Designing a nanobody against a DUF982 protein

The target is a DUF982 domain-containing protein from Fererhizobium litorale, possibly just one domain of it. Our site is a helical surface that mixes hydrophobic and acidic side chains.

Target sequence: MVLKVWDSPVVFVDGKGIETITSTSSALRYLIENWAPDCGPLHLMAREVCMDVLEDLADREDARAAFVAAIEELGGTLMQ

Starting nanobody, numbered sequentially along the chain: EVQLVESGGGLVQAGGSLRLSCVASGISISSKILAWYRQPPGNERDWVATIWKSHTVYADSVKGRFTVSRDNAKNTLYLQMNSLEPEDTATYYCWDRKNKIWGQGTLVTVSS

A model of the two together, with the target as the first chain:
């Protein structure tokens, strides 16, 4: 699967510690593996945008932005 | 100042259709995460749909019946509601995620 690497990584803290996500495919994997029944609309949007990017139907930086929004919705702490 | 004003609500028979509008001022909607929520009488506010750029997602209960869209020239968000059911009766709100601003709401009543 094509990685679709982003211009800059997303670094954040979740329940397992510090996570670093650098690509659309890694972001999609993270979203799928960390799904819960109470996940909100931005989790769903990030998954849809990531899938569109991997099909060459959307900009990879849109996936990054959608992923950041999903992490914020989930309560993760973004690190800069 | 950012304002969102919903309109288009009313009384409609089950099986009918209705289009809601949300006119925005103080922001451009073209690149914003915007959403529709609804609050049935006596219940909590429920998510309906979210739009960002060309990306849209829907709650399972409305998928296939409702369509969110926008007209950037009119700075207006739309919710097209088809195949309406009595369970769709609610006050519908548009919501701007970034500014955390709600509209005043527009009431939709679906009669059997």
């Amino acid at each position: 699967m094509v990685l679709k690497v982003w211009d800059s990584p997303v670094v954040f803290v979740d329940g397992k510690g510090i996570e670093t996500i650098t690509s659309t495919s890694s972001a999609l994997r993270y979203l799928i593996e960390n799904w819960a029944p109470d996940c909100g609309p931005l989790h769903l949007m990030a998954r849809e945008v990531c899938m569109d990017v991997l099909e060459d139907l959307a900009d990879r930086e849109d996936a990054r932005a959608a992923f950041v929004a999903a992490i914020e919705e989930l309560g993760g702490t973004l690190m800069q | 100042e950012v304002q969102l004003v919903e309109s288009g609500g009313g009384l409609v028979q089950a099986g009918g259709s209705l289009r809601l509008s949300c006119v925005a001022s103080g922001i451009s909607i073209s690149s914003k995460i915007l959403a529709w929520y609804r609050q049935p009488p006596g219940n909590e506010r429920d998510w309906v749909a979210t739009i960002w750029k060309s990306h849209t997602v829907y709650a399972d209960s409305v998928k296939g019946r409702f369509t969110v869209s926008r007209d950037n020239a009119k700075n207006t968000l739309y919710l097209q509601m088809n195949s309406l059911e009595p369970e769709d009766t609610a006050t519908y709100y548009c919501w701007d995620r970034k500014n955390k601003i709600w509209g005043q709401g527009t009431l939709v009543t679906v009669s059997s």

At the outset, the nanobody's CDR2 loop lies over the target's Met45 and reaches Glu48 and Asp62. CDR1 and CDR3 meet the target's Leu42, while framework residue Trp47 rests on its Pro41 and Leu44. Every structure here is computed, and every verdict on binding comes from a predicted interface score, not a measurement. Substitutions are always in the nanobody, and each candidate is built from the running best and compared with it.

1. We begin in CDR2 with T50L+Y58I. Thr50 rests against the target's Met45, and Tyr58 grazes its Leu44. The pair is predicted to be neutral, so we keep the starting design. Leu50 reaches the target's Pro41 and Leu42 as well as Met45, while Ile58 makes no lasting contact. The extra packing brings no net gain.

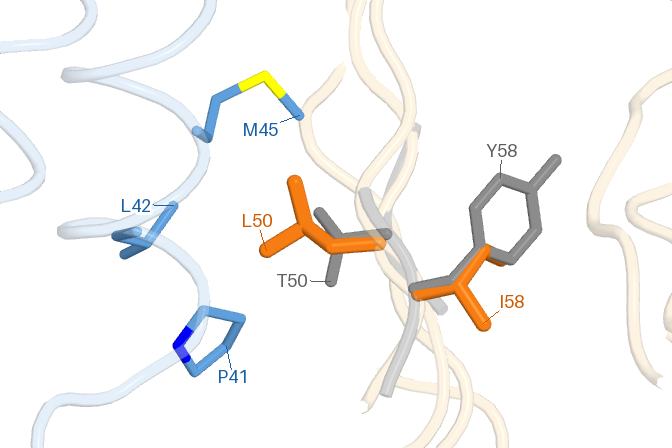
T50L+Y58I is shown with old side chains in gray, new ones in orange, and the target's Pro41, Leu42 and Met45 in blue. Dashes in these pictures mark polar contacts in a single prediction; a bond that most other predictions lack is treated as absent in the text.

2. Y58A alone removes the ring that skims the target's Leu44. The score is essentially unchanged, and the running best stays. Ala58 still brushes Leu44, and the nanobody's Trp52 picks up the target's Ala66. The ring at 58 appears dispensable.

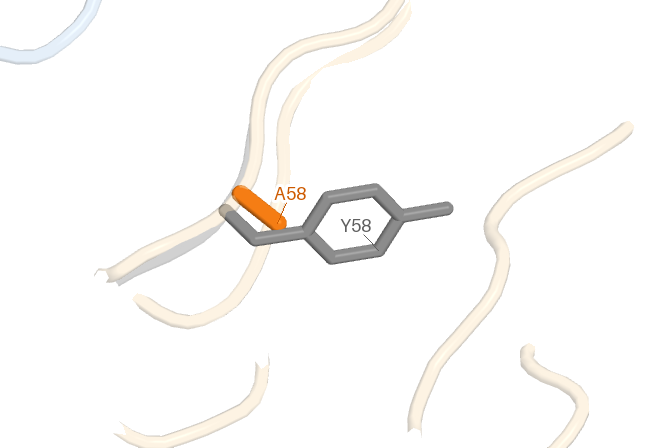
Y58A is shown with no target residue close enough to draw.

3. V57Y enlarges a CDR2 valine that lies against the target's Leu44, Met45 and Glu48. This is a far poorer predicted binder, and we drop it. The complex has no reliable pose; plausibly, tyrosine is too bulky for the space valine fills.

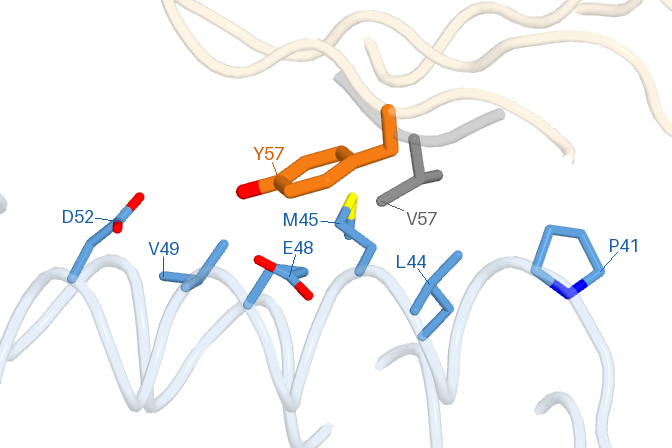
V57Y is shown with the target's Leu44, Met45, Glu48 and their neighbors.

4. Next is K53N+T56R, both in CDR2. Lys53 forms a salt bridge with the target's Asp62, and Thr56 only brushes its Met45. The predicted effect is negative, so neither is kept. Asn53 hydrogen-bonds to Asp62, and Arg56 remains marginal. Despite new contacts from the nanobody's Trp52 and His55, losing the charge pair may be costly, though the two substitutions cannot be separated.

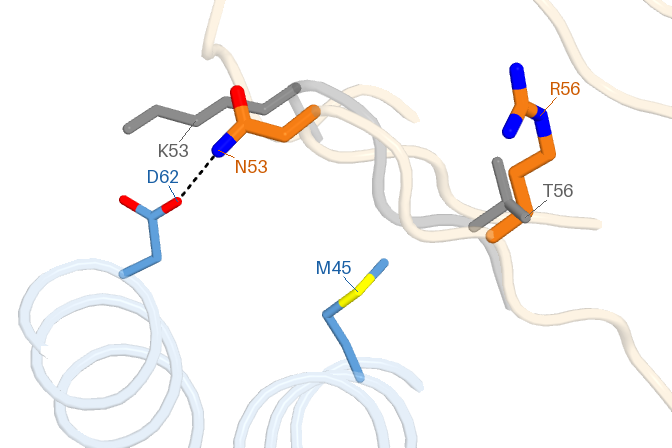
K53N+T56R is shown with the target's Met45 and Asp62.

5. I33R+V57I alters CDR1's Ile33, which sits on the target's Leu42, and Val57, beside its Leu44, Met45 and Glu48. This candidate is far inferior by the score and is discarded. No dependable pose emerges. A charge beside Leu42 or crowding at 57 could be responsible.

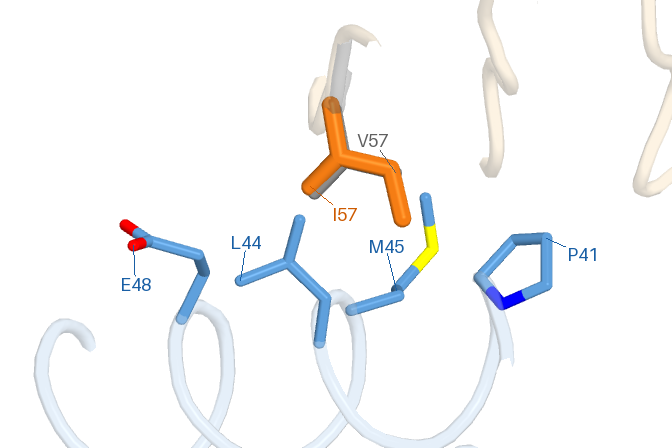
V57I is overlaid on the earlier pose, beside the target's Pro41, Leu44, Met45 and Glu48.

6. Now consider W52Y+R97Y. In CDR2, Trp52 covers the target's Met45, Asp62 and Ala65; in CDR3, Arg97 touches its Leu42 and Ala69 and pairs with its Glu72. The combination is computed to be unfavorable, and we set it aside. The nanobody shifts, with Tyr52 on Met45 and Val49 and hydrogen-bonded to the target's Asp52, and Tyr97 on Ala65 and Ala69. The salt bridges to Glu72 and Asp62 both disappear, which may explain the decline.

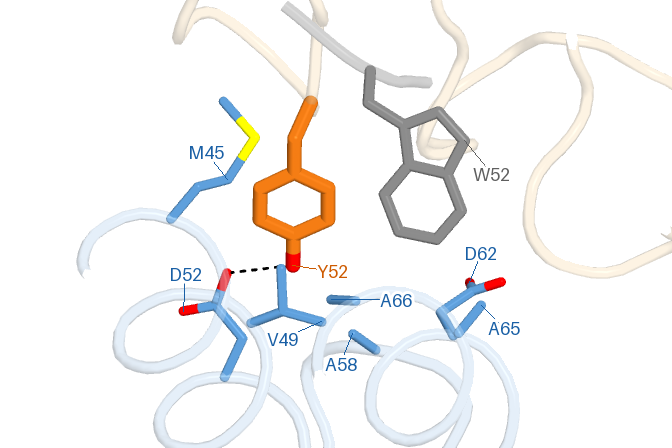
W52Y is shown with target residues including Met45, Val49, Asp52 and Asp62.

7. W52F puts a smaller ring in place of the tryptophan on the target's Met45, Asp62 and Ala65. It is a better predicted binder and becomes the running best. Phe52 keeps those partners and adds Ala66, while the nanobody's His55 gains a hydrogen bond to the target's Asp52. A compact, nonpolar ring probably seats the loop more snugly.

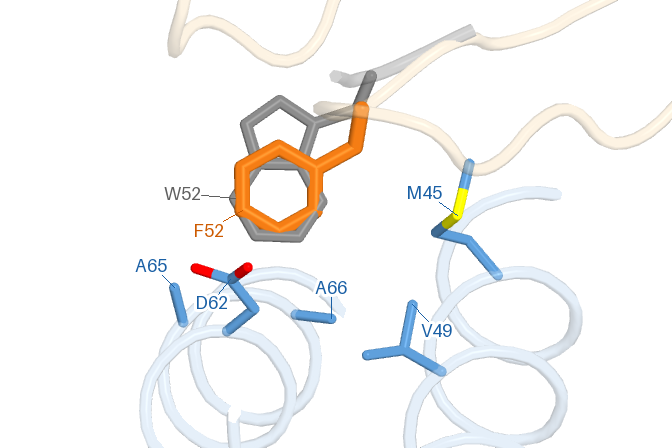
W52F is shown with the target's Met45, Val49, Asp62, Ala65 and Ala66.

8. F52M exchanges that ring, lying on the target's Met45, Asp62, Ala65 and Ala66, for a flexible chain. The change is predicted to be strongly deleterious, so Phe52 stays. The model finds no convincing pose, suggesting that this patch needs a flat, rigid shape as well as hydrophobicity.

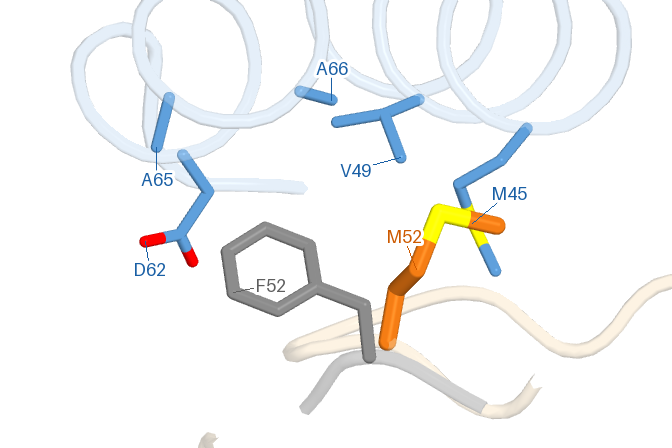
F52M is overlaid on the earlier pose, near the target's Met45, Asp62, Ala65 and Ala66.

9. K53Y replaces the lysine paired with the target's Asp62. The predicted effect is sharply negative, and we retain lysine. The pose becomes uncertain. Like asparagine earlier, tyrosine offers the aspartate no positive charge, and its bulk may compound the loss.

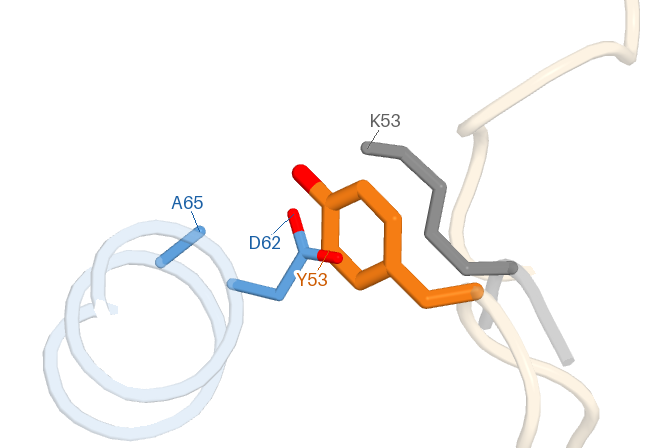
K53Y is overlaid on the earlier pose, beside the target's Asp62 and Ala65.

10. I51L swaps isomers at a CDR2 position that hardly touches the target's Met45. It is computed to be highly unfavorable and is not kept. No trustworthy pose results, and the contacts do not explain why; perhaps Ile51 supports the loop's shape.

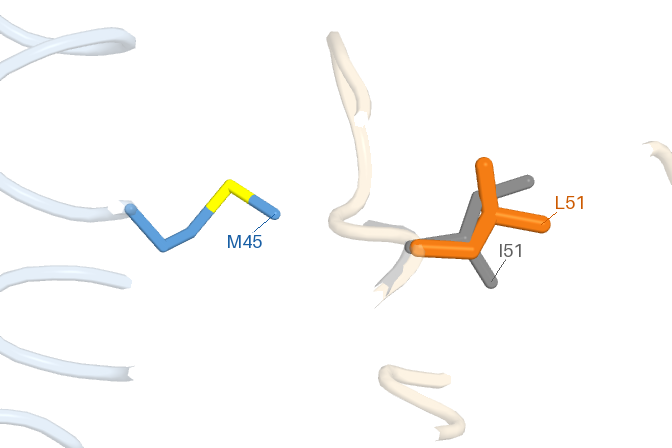
I51L is overlaid on the earlier pose, near the target's Met45.

11. I33D+K53Q changes Ile33, now just grazing the target's Leu42 and Ala69, and Lys53, the partner of its Asp62. We get a much poorer predicted binder, and the running best stands. There is no well-defined pose. Adding a negative charge while removing a positive one probably suits this acidic site badly.

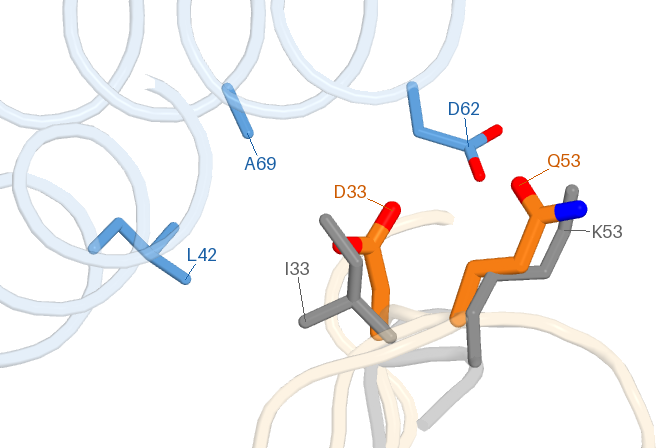
I33D+K53Q is overlaid on the earlier pose, with the target's Leu42, Asp62 and Ala69.

12. F52Y+V57I slightly enlarges two side chains: Phe52, on the target's Met45, Asp62, Ala65 and Ala66, and Val57, on its Leu44, Met45 and Glu48. The candidate is inferior by the score, so both revert. Tyr52 loses Ala65, and Ile57 trades Glu48 for Pro41. Either may disturb a close fit. Isoleucine at 57 does allow a pose here, which casts some suspicion on Arg33 in candidate 5.

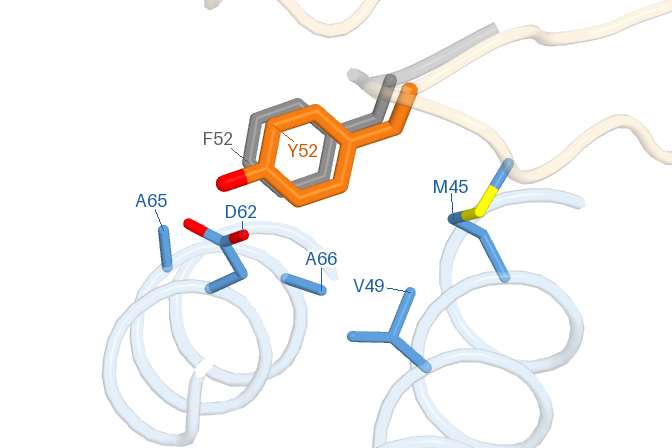
F52Y is shown with the target's Met45, Val49, Asp62, Ala65 and Ala66.

13. In CDR3 we have R97W+K98A. Arg97 touches the target's Leu42 and Ala69 and forms a salt bridge with its Glu72; Lys98 has no consistent partner. The pair is predicted to be beneficial, and both enter the running best. Trp97 spreads across Leu42, Ala69, Glu72 and Glu73, while Ala98 makes no regular contact. Broad packing likely outweighs the lost salt bridge, although neither substitution is tested alone.

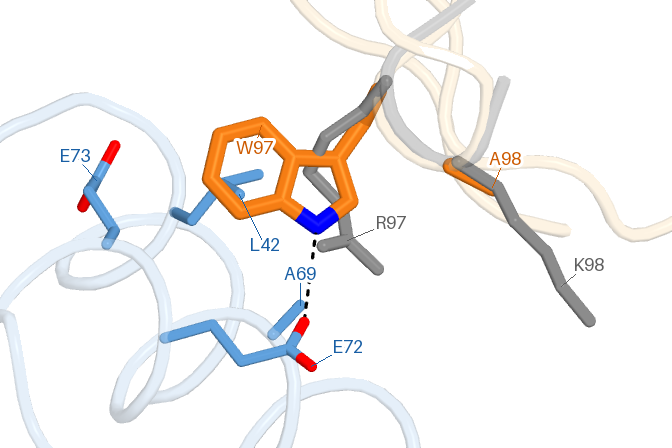
R97W+K98A is shown with the target's Leu42, Ala69, Glu72 and Glu73.

14. T50K lengthens and charges the residue resting on the target's Met45. By the score it is far inferior, so threonine remains. No credible pose is found. Since leucine was tolerated in candidate 1, the likely problem is burying a charge among the target's Pro41, Leu42 and Met45.

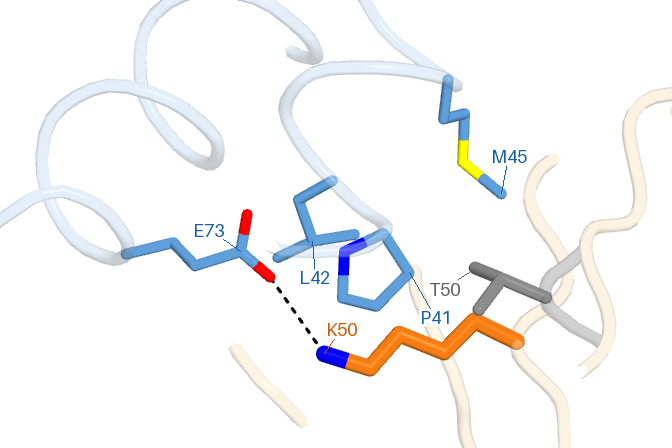
T50K is shown with the target's Pro41, Leu42, Met45 and Glu73.

15. I33D now appears alone, replacing the isoleucine in light contact with the target's Leu42 and Ala69. Its predicted effect is strongly negative, and it is dropped. In a shifted pose, Asp33 lies near the target's Asp62, and the nanobody's Lys53 loses its salt bridge there. Repulsion may contribute, but since the candidate carrying Arg33 also fared badly, this position may simply prefer a nonpolar residue.

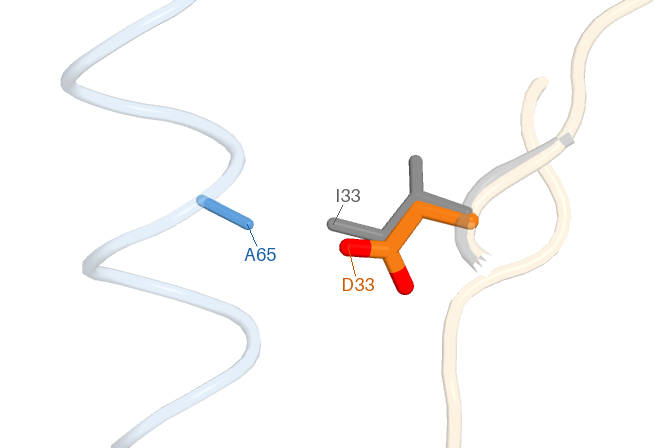
I33D is shown near the target's Ala65, with the old binder overlaid on the new pose.

16. H55R replaces a CDR2 histidine that lies on the target's Met45, Val49 and Asp52, hydrogen-bonding to the last. This is computed to be favorable, and we carry it forward. Arg55 keeps Met45 and Val49 and forms salt bridges with both Glu48 and Asp52. Its long stem and charged tip seem well matched to a hydrophobic patch with an acidic rim.

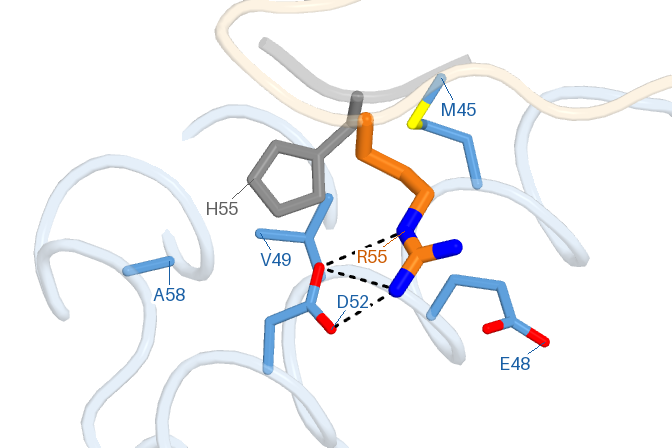
H55R is shown with the target's Met45, Glu48, Val49, Asp52 and Ala58.

17. S28N changes a CDR1 serine with no persistent target contact. It is predicted to be neutral, leaving the running best as it is. Asn28 finds no partner either, which probably explains the indifference.

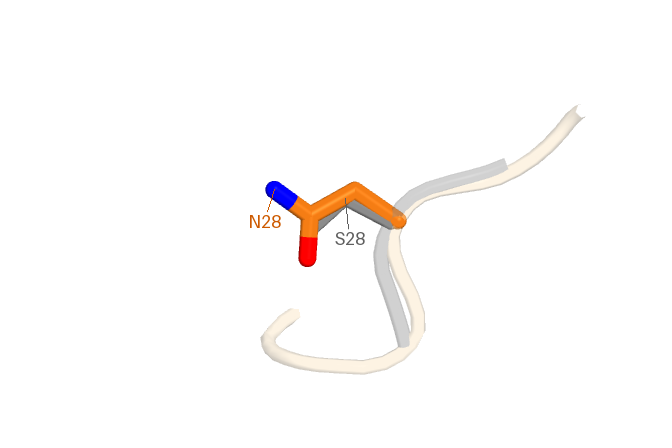
S28N is shown with no target residue near enough to draw.

The overall best is candidate 16, carrying W52F+H55R+R97W+K98A. It is a far better predicted binder than the start, with a confidently modelled interface.

Final sequence: EVQLVESGGGLVQAGGSLRLSCVASGISISSKILAWYRQPPGNERDWVATIFKSRTVYADSVKGRFTVSRDNAKNTLYLQMNSLEPEDTATYYCWDWANKIWGQGTLVTVSS

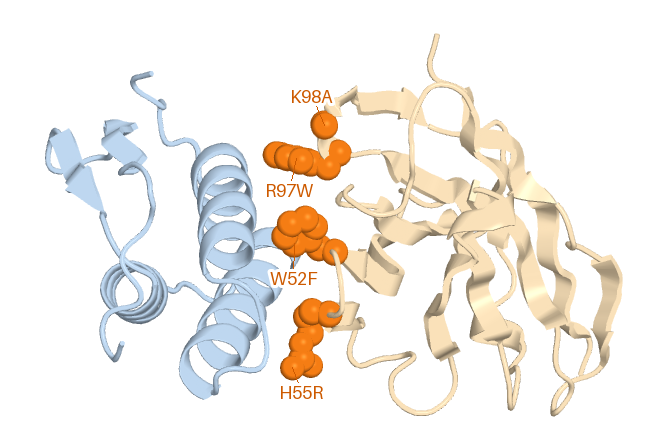
The final complex has the target in pale blue, the nanobody in pale orange, and side chains that differ from the start as orange spheres.

So what does this target want? The predictions favor close packing around its Met45: a nonpolar ring at nanobody position 52, with phenylalanine the best tried, a compact valine at 57, and an uncharged residue at 50, with Trp47 alongside on the target's Pro41. They favor positive charges at the acidic rim, with Lys53 facing the target's Asp62 and Arg55 bridging its Glu48 and Asp52. At 97, a broad tryptophan over the target's Leu42 and Ala69 is preferred, at least in company with Ala98.

The nanobody's positions 28 and 58 appear tolerant. The predictions argue against charge at 33 or 50, a bulky ring at 57, a flexible chain at 52, and giving up Lys53. They also favor leaving Ile51 alone, however little of the target it touches.